User: The target is a MarR family transcriptional regulator from Pseudomonadota.

Target sequence: MSNDTQNIIRHWREAVPNDRLAHLIRDASRAFHRALQVRLAQHGVPFGHWTFLRILWESDGLTQKELSERAGVMEPTTFTAMKAMESLGYIVRKQLPTNKKNMYVYLSDEGRALKKLLVPLAEETNSVSIEGIAPEDIKTTRTVLLAMIENLARDELLQTTPTARRKSGAAAGRKLSGKAAGKDKADKSDKPAAGNKKAAA

Starting minibinder sequence: MSKFTKDDKEIVAFYSVRYFKINDPEVIEVALSILRRRIERYLDDDDDDDDDDEFMYLNVVSLYKMYSQKLERLQQ

Backbone model:
């Protein structure tokens, strides 16, 4: 008996190549997060704490605003997480003598020590995610993703020129750009065939 | 607007901070009920997520898994 299942799988594989890269990146990122969450849960670490610890292990002494920007979340969300992590003894918040309104976040010894326990979990998740993929494809993928990040960072600088985009309600504008909104810029700004589209926008 | 209120963020912080101290199965069941309700509310909302909503959702799910696993260990 021929197998209609193989035809269905082939159909889905053919449909996937036509998706926008932004959709695939979002789905891969979500799958990565779920796999990491399972491991973090076994160690009693909420995903939200991992997010900020990862940033702080690379750059200590950041403000809460800088942490929010690097994590891609709103400042009230960062504030709540910092309070929790301080209560758990993973961070210390300090003011500079000259600026009582800025709070700088530093790792405690306990927060630094978590690196040895938690980073291997992320490394294992990464290893699982690339099983069966040829090393050259992984290398190319890294190169492509870094180039896309650079292209989008340059575009963000151009879009935040004060005369054009900043005046449209900042939250709305930021949401659109931050939504990876993976749609909206429109599907159009990324299409090769739409030569004169919004790239200028 | 935001799918998670300030109260929801405080609930997440409350259970995050107290994870190692909450070991009574009945108290854990209450935590799971509260976290599950936030998960269900998020899933019923069809609006587009922003990055903050997605972060909060992932954090609530993470806590739910943490407390679920703890309850299982305590009942063995």
């Amino acid at each position: 008996m021929s197998n209609d299942t193989q035809n269905i799988i082939r159909h889905w594989r053919e449909a996937v190549p036509n998706d926008r890269l932004a959709h695939l990146i979002r789905d891969a990122s979500r799958a990565f997060h779920r796999a990491l969450q399972v491991r973090l849960a076994q160690h009693g670490v909420p995903f939200g704490h991992w997010t900020f610890l990862r940033i702080l292990w690379e750059s200590d002494g950041l403000t809460q605003k800088e942490l929010s920007e690097r994590a891609g979340v709103m400042e009230p969300t960062t504030f709540t997480a910092m309070k929790a992590m301080e209560s758990l003894g993973y961070i210390v918040r300090k003011q500079l003598p000259t600026n009582k309104k800025n709070m700088y976040v530093y790792l405690s010894d306990e927060g630094r020590a978590l690196k040895k326990l938690l980073v291997p979990l992320a490394e294992e998740t990464n290893s699982v995610s690339i099983e069966g993929i040829a090393p050259e494809d992984i290398k190319t993928t890294r190169t492509v993703l870094l180039a896309m990040i650079e292209n989008l960072a340059r575009d963000e600088l151009l879009q935040t020129t004060p005369t054009a985009r900043r005046k449209s309600g900042a939250a709305a504008g930021r949401k659109l750009s931050g939504k990876a909104a993976g749609k909206d810029k429109a599907d159009k700004s990324d299409k090769p065939a739409a030569g004169n589209k919004k790239a200028a926008a | 607007m935001s799918k998670f209120t300030k109260d929801d963020k405080e609930i997440v912080a409350f259970y995050s901070v107290r994870y190692f101290k909450i070991n009574d199965p009945e108290v854990i069941e209450v935590a799971l009920s509260i976290l599950r309700r936030r998960i269900e509310r998020y899933l019923d909302d069809d609006d587009d997520d922003d990055d903050d909503d997605e972060f909060m959702y992932l954090n609530v799910v993470s806590l739910y898994k943490m407390y679920s696993q703890k309850l299982e260990r305590l009942q063995q």

All structures and binding outcomes here are computed rather than measured.

What's the binding verdict on the binder edit p.Met66Lys?

Expert: Unfavorable: much weaker predicted binding. Met66, in the binder's third helix, rests against target Ala41, Gly44, Val45 and Pro46. With lysine, the binder cannot be placed reliably, perhaps because this largely nonpolar patch offers a charge no partner. The starting design remains the running best.

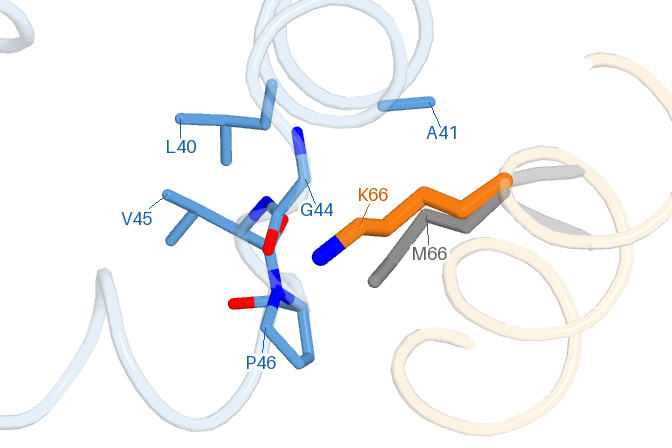
The p.Met66Lys variant is laid onto the earlier pose near target Ala41, Gly44, Val45 and Pro46, with the old side chain gray, the new one orange and target residues blue. Here and below, any dashes link polar atoms that lie close in one sampled model; the text follows the consensus of the predictions, so the two can differ.

User: Is p.Asn59Thr predicted to bring about stronger binding than that of the running best?

Expert: Yes, stronger binding is predicted. In the third helix, binder Asn59 hydrogen-bonds to the backbone of target Gly48. Threonine keeps that bond and also nestles against the glycine, suggesting that its branched shape fits more snugly. The edit is carried forward.

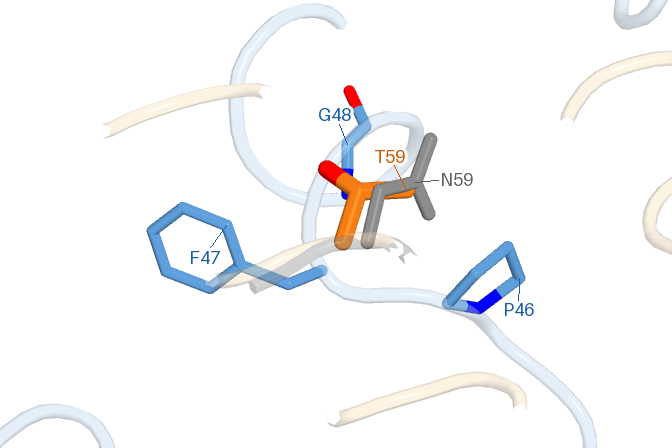
The p.Asn59Thr edit is shown beside target Pro46, Phe47 and Gly48.

User: Tell me whether p.Leu58Gln affects how the binder binds the target.

Expert: It seems to: predicted binding improves greatly. Binder Leu58, in the third helix, touches target His33 and Phe47 and makes a backbone hydrogen bond to target Gln37. Glutamine keeps that bond and the Phe47 contact, and its amide adds a hydrogen bond to Gln37, a likely source of the gain. Binder Lys65 also comes into contact with target Val38. This edit is kept.

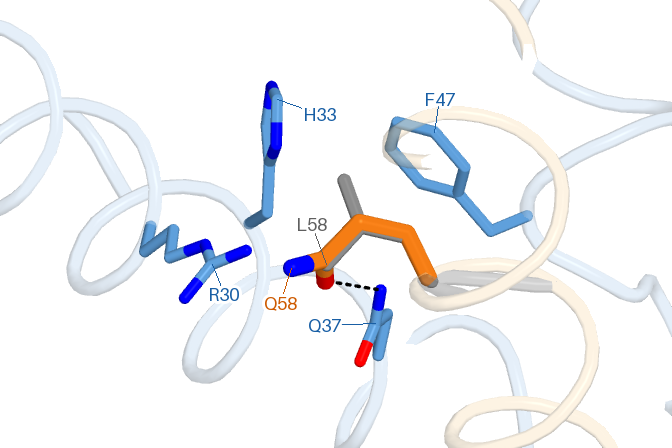
Target Arg30, His33, Gln37 and Phe47 surround p.Leu58Gln.

User: Would the p.Asp51Pro variant be expected to bind the target less well than the running best?

Expert: No, comparable binding is predicted. In this binder loop, aspartate and proline alike only graze target Gly72 and Val73, so little seems to depend on the charge. Asp51 stays.

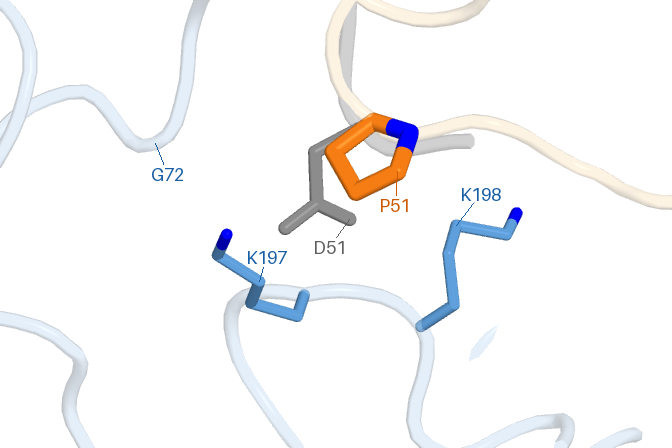
The p.Asp51Pro edit appears with target Gly72, Lys197 and Lys198.

User: Would you expect p.Phe55Gln to loosen this binder's hold on the target?

Expert: Yes, the predicted hold loosens sharply. From the third helix, binder Phe55 sits among target Gly48, Thr51, Phe52, Val73 and Thr77. The variant has no dependable modelled placement, probably because a polar amide cannot replace the broad hydrophobic ring. Phe55 stays.

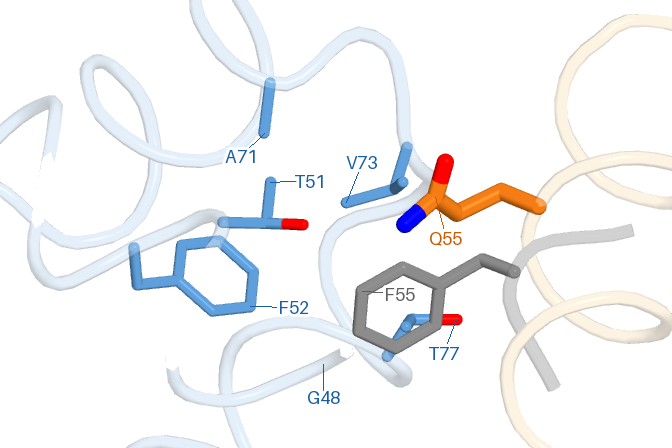
Target Gly48, Thr51, Phe52, Val73 and Thr77 frame p.Phe55Gln.

User: What's the binding verdict on p.Asp51Glu?

Expert: Indifferent: no real change is predicted. The longer acid reaches from the binder loop to lean on target Gly72, which aspartate only skims, but that apparently adds little. The running best stands.

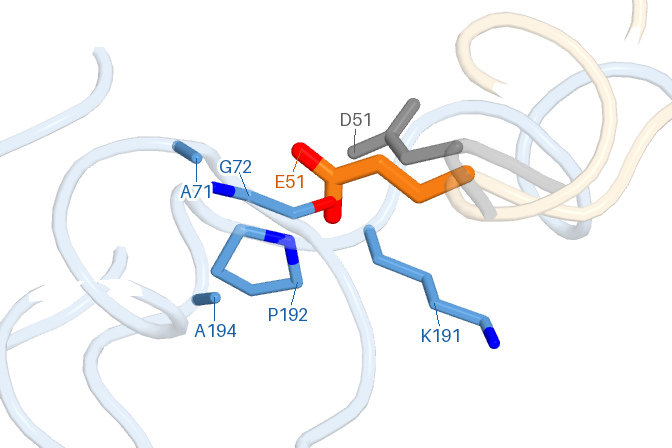
The p.Asp51Glu edit is drawn near target Ala71 and Gly72.

User: In this round, is p.Ser16Arg expected to bring about stronger binding than that of the running best?

Expert: No, predicted binding weakens greatly. Ser16, in the binder's first helix, lightly brushes target Pro46, His49 and Leu88. With arginine, no trustworthy arrangement of the complex emerges. A long, charged side chain may have no room there, and the edit is dropped.

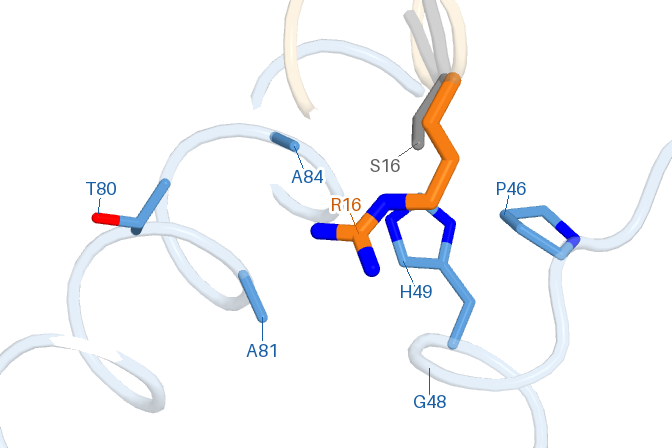
The p.Ser16Arg variant is laid onto the earlier pose near target Pro46, His49, Thr80 and Ala84.

User: Tell me whether p.Met66His affects how the binder binds the target.

Expert: It seems to: modelled binding weakens severely. Like lysine, histidine leaves the binder without a reliable placement. Both results suggest that the target patch of Ala41, Gly44, Val45 and Pro46 prefers a pliable, nonpolar side chain. Binder Met66 stays.

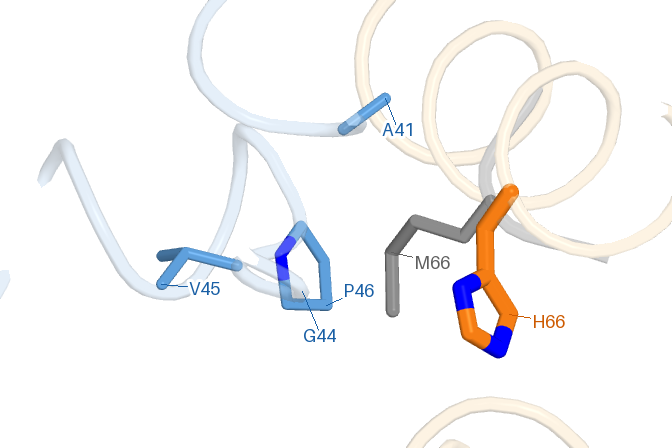
Target Ala41, Gly44, Val45 and Pro46 border p.Met66His.

User: Would the p.Asp51Tyr variant be expected to bind less well than the running best?

Expert: Yes, weaker binding is predicted. Tyrosine meets target Gly72 and Val73 more fully than the binder's aspartate does, so the contacts don't explain the loss. The edit is set aside.

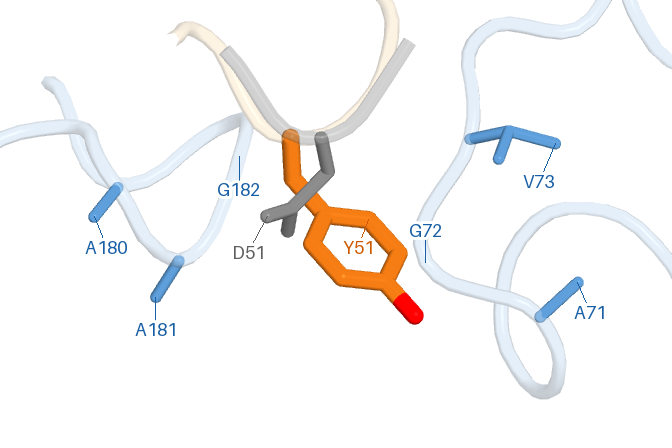
The p.Asp51Tyr edit appears beside target Ala71, Gly72 and Val73.

User: Would you expect p.Asp52Asn to loosen this binder's hold?

Expert: Yes, it is predicted to loosen greatly. Binder Asp52, in the third helix, hydrogen-bonds to target Thr77 and the backbone of target Met74, and lies against both. Asparagine keeps the bonds but loses the close fit with Thr77. The binder also shifts, and its Lys9 loses a hydrogen bond to Thr77. The negative charge may help hold this arrangement together, and Asp52 stays.

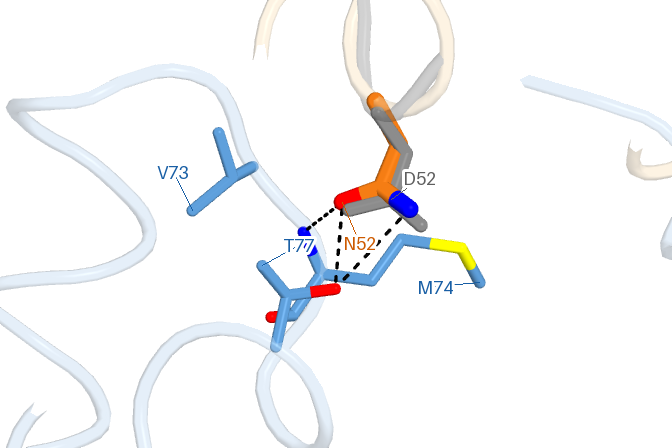
For p.Asp52Asn, the old binder is laid onto the new pose beside target Val73, Met74 and Thr77.

User: What's the binding verdict on p.Ser62Ala?

Expert: Unfavorable: far weaker computed binding. In the third helix, binder Ser62 touches target Gln37, Pro46 and Phe47 and hydrogen-bonds to the Phe47 backbone. Alanine retains only the Gln37 contact, and binder Lys65 parts from target Val38. The hydroxyl probably anchors the helix here. Ser62 is retained.

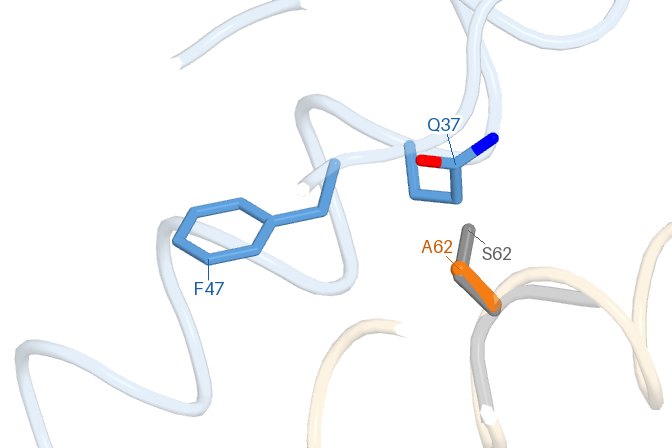
For p.Ser62Ala, the old binder is laid onto the new pose beside target Gln37 and Phe47.

User: Is p.Lys65Ile predicted to bring about stronger binding than that of the running best?

Expert: Yes, stronger binding is expected. Binder Lys65, in the third helix, contacts target Gln37 and Val38 but puts its positive charge near target Arg34. Isoleucine settles against target Ile9 and Val38, plausibly trading repulsion for hydrophobic contact. Elsewhere, binder Arg36 and Ile39 now reach target Ile8, and binder Leu43 meets target His11. The edit joins the running best.

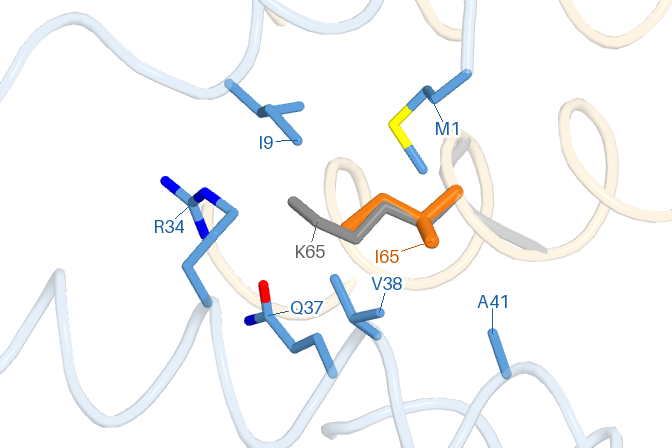
For p.Lys65Ile, the old binder is laid onto the new pose near target Ile9, Arg34, Gln37 and Val38.

User: Tell me whether p.Pro25Ile affects how the binder binds the target.

Expert: It doesn't appear to in the predictions. Neither residue at this position in the binder's second helix makes lasting contact with the target. Binder Asp51 gains a contact with target Met74, to no evident benefit. Pro25 stays.

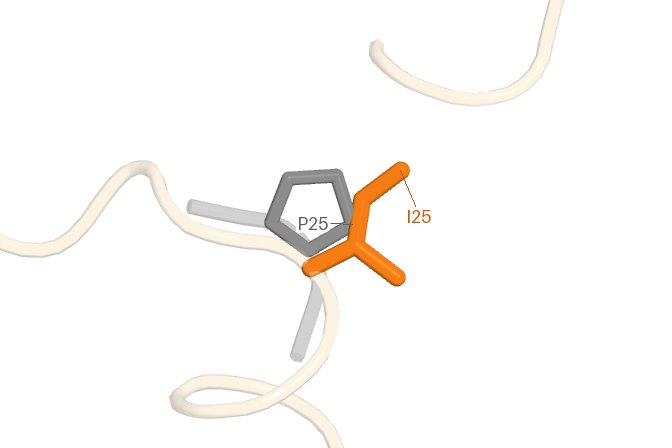
The p.Pro25Ile edit is shown with no target residue close enough to draw.

User: Would the p.Tyr57Ser variant be predicted to bind less well than the running best?

Expert: Yes, weaker binding is expected. Binder Tyr57, in the third helix, lies against target His11 and hydrogen-bonds to it. Serine makes no consistent contact, presumably because it is too short to span the gap. The edit is dropped.

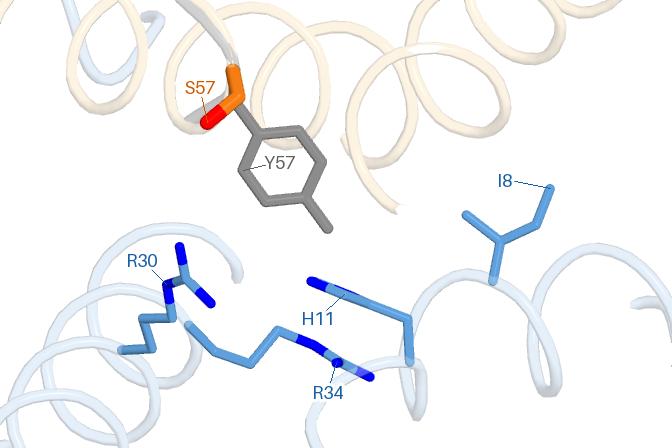
Target Ile8, His11, Arg30 and Arg34 are drawn around p.Tyr57Ser.

User: Would you expect p.Phe55Thr to loosen this binder's hold?

Expert: Yes, the modelled hold loosens a great deal. Threonine keeps target Val73 but loses target Gly48, Thr51, Phe52 and Thr77. Binder Gln69 and Glu72 also lose their hydrogen bonds to the backbones of target Val38 and Met1, respectively. As with glutamine, a smaller, polar residue seems unable to fill the site. Binder Phe55 stays.

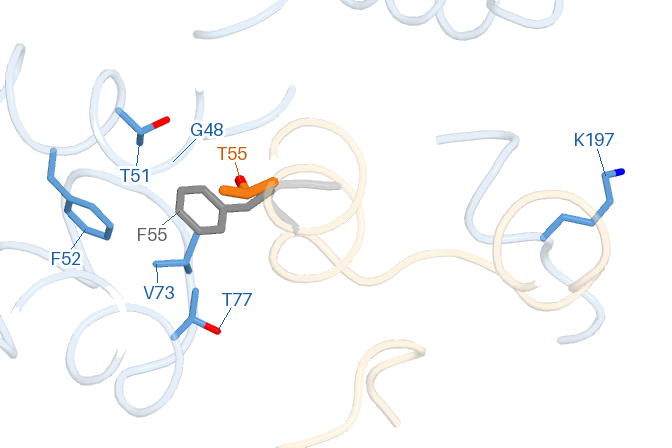
The p.Phe55Thr edit sits among target Gly48, Thr51, Phe52, Val73 and Thr77.

User: What's the binding verdict on this round's edit, p.Arg36Tyr?

Expert: Unfavorable: weaker predicted binding. Both residues touch target Ile8 from the binder's second helix, so the local contact doesn't account for it. Binder Gln69 loses its hydrogen bond to the target Val38 backbone, which may contribute. Arg36 is retained.

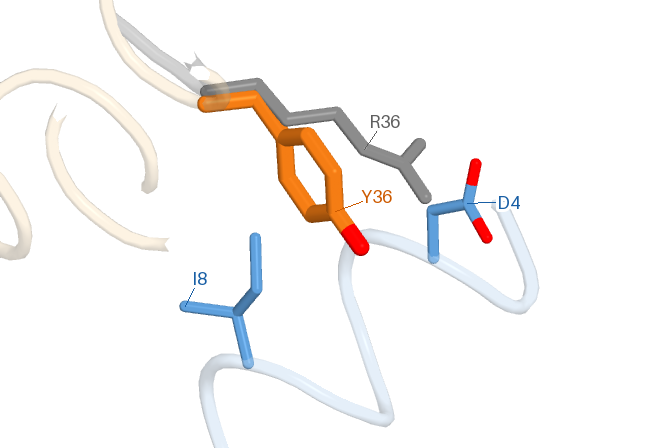
The p.Arg36Tyr edit is shown near target Asp4 and Ile8.

User: Is p.Tyr42Phe expected to bring about stronger binding than that of the running best?

Expert: No; predicted binding is about the same. In the second helix, binder Tyr42 hydrogen-bonds to target Arg30, which phenylalanine, lacking the hydroxyl, merely brushes. Binder Tyr57 also loses its hydrogen bond to target His11, so neither bond seems essential. The running best is unchanged.

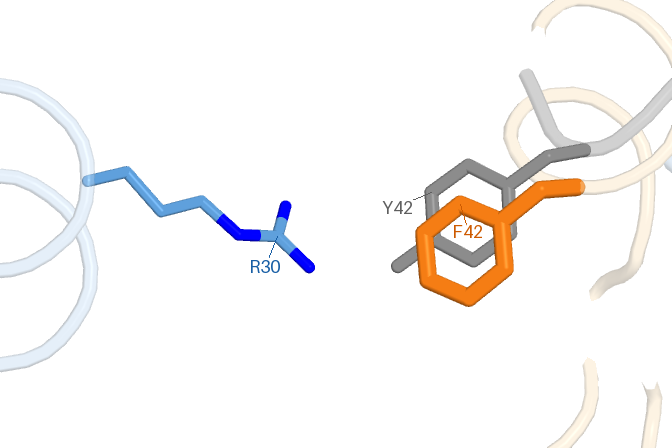
Target Arg30 is drawn beside p.Tyr42Phe.

User: Which design is best overall?

Expert: The one carrying p.Leu58Gln + p.Asn59Thr + p.Lys65Ile. It is predicted to bind far better than the start, and its interface is modelled with confidence.

Final sequence: MSKFTKDDKEIVAFYSVRYFKINDPEVIEVALSILRRRIERYLDDDDDDDDDDEFMYQTVVSLYIMYSQKLERLQQ

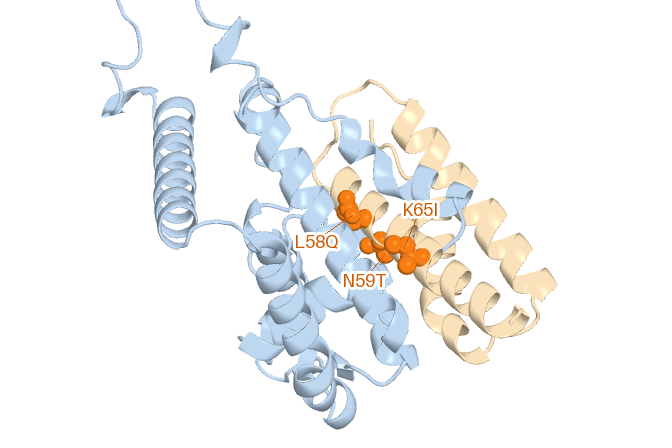
The whole final complex shows the target in pale blue and the binder in pale orange, with side chains that differ from the start as orange spheres.

User: What does this target want from a binder?

Expert: The predictions favor an interface carried by the binder's third helix, with hydrophobic anchors and well-placed polar groups. The anchors are a large aromatic ring at binder position 55, near target Phe52 and Val73; methionine at 66, against the target patch around Val45; and isoleucine at 65, against target Ile9 and Val38.

The favored polar residues are binder Asp52 for target Met74 and Thr77, binder Gln58 for target Gln37, and binder Thr59 and Ser62, whose small hydroxyl-bearing side chains bond to the target backbone at Gly48 and Phe47. Binder Tyr57, which reaches target His11, and binder Arg36 are also worth keeping.

On the binder, the predictions argue against lysine or histidine at 66, smaller polar residues at 55, arginine at 16, a positive charge at 65, and removing either the charge at 52 or the hydroxyl at 62. The edits tried at 25 and 42 make little difference, while loop position 51 tolerates proline or glutamate but fares worse with tyrosine, despite the added contact.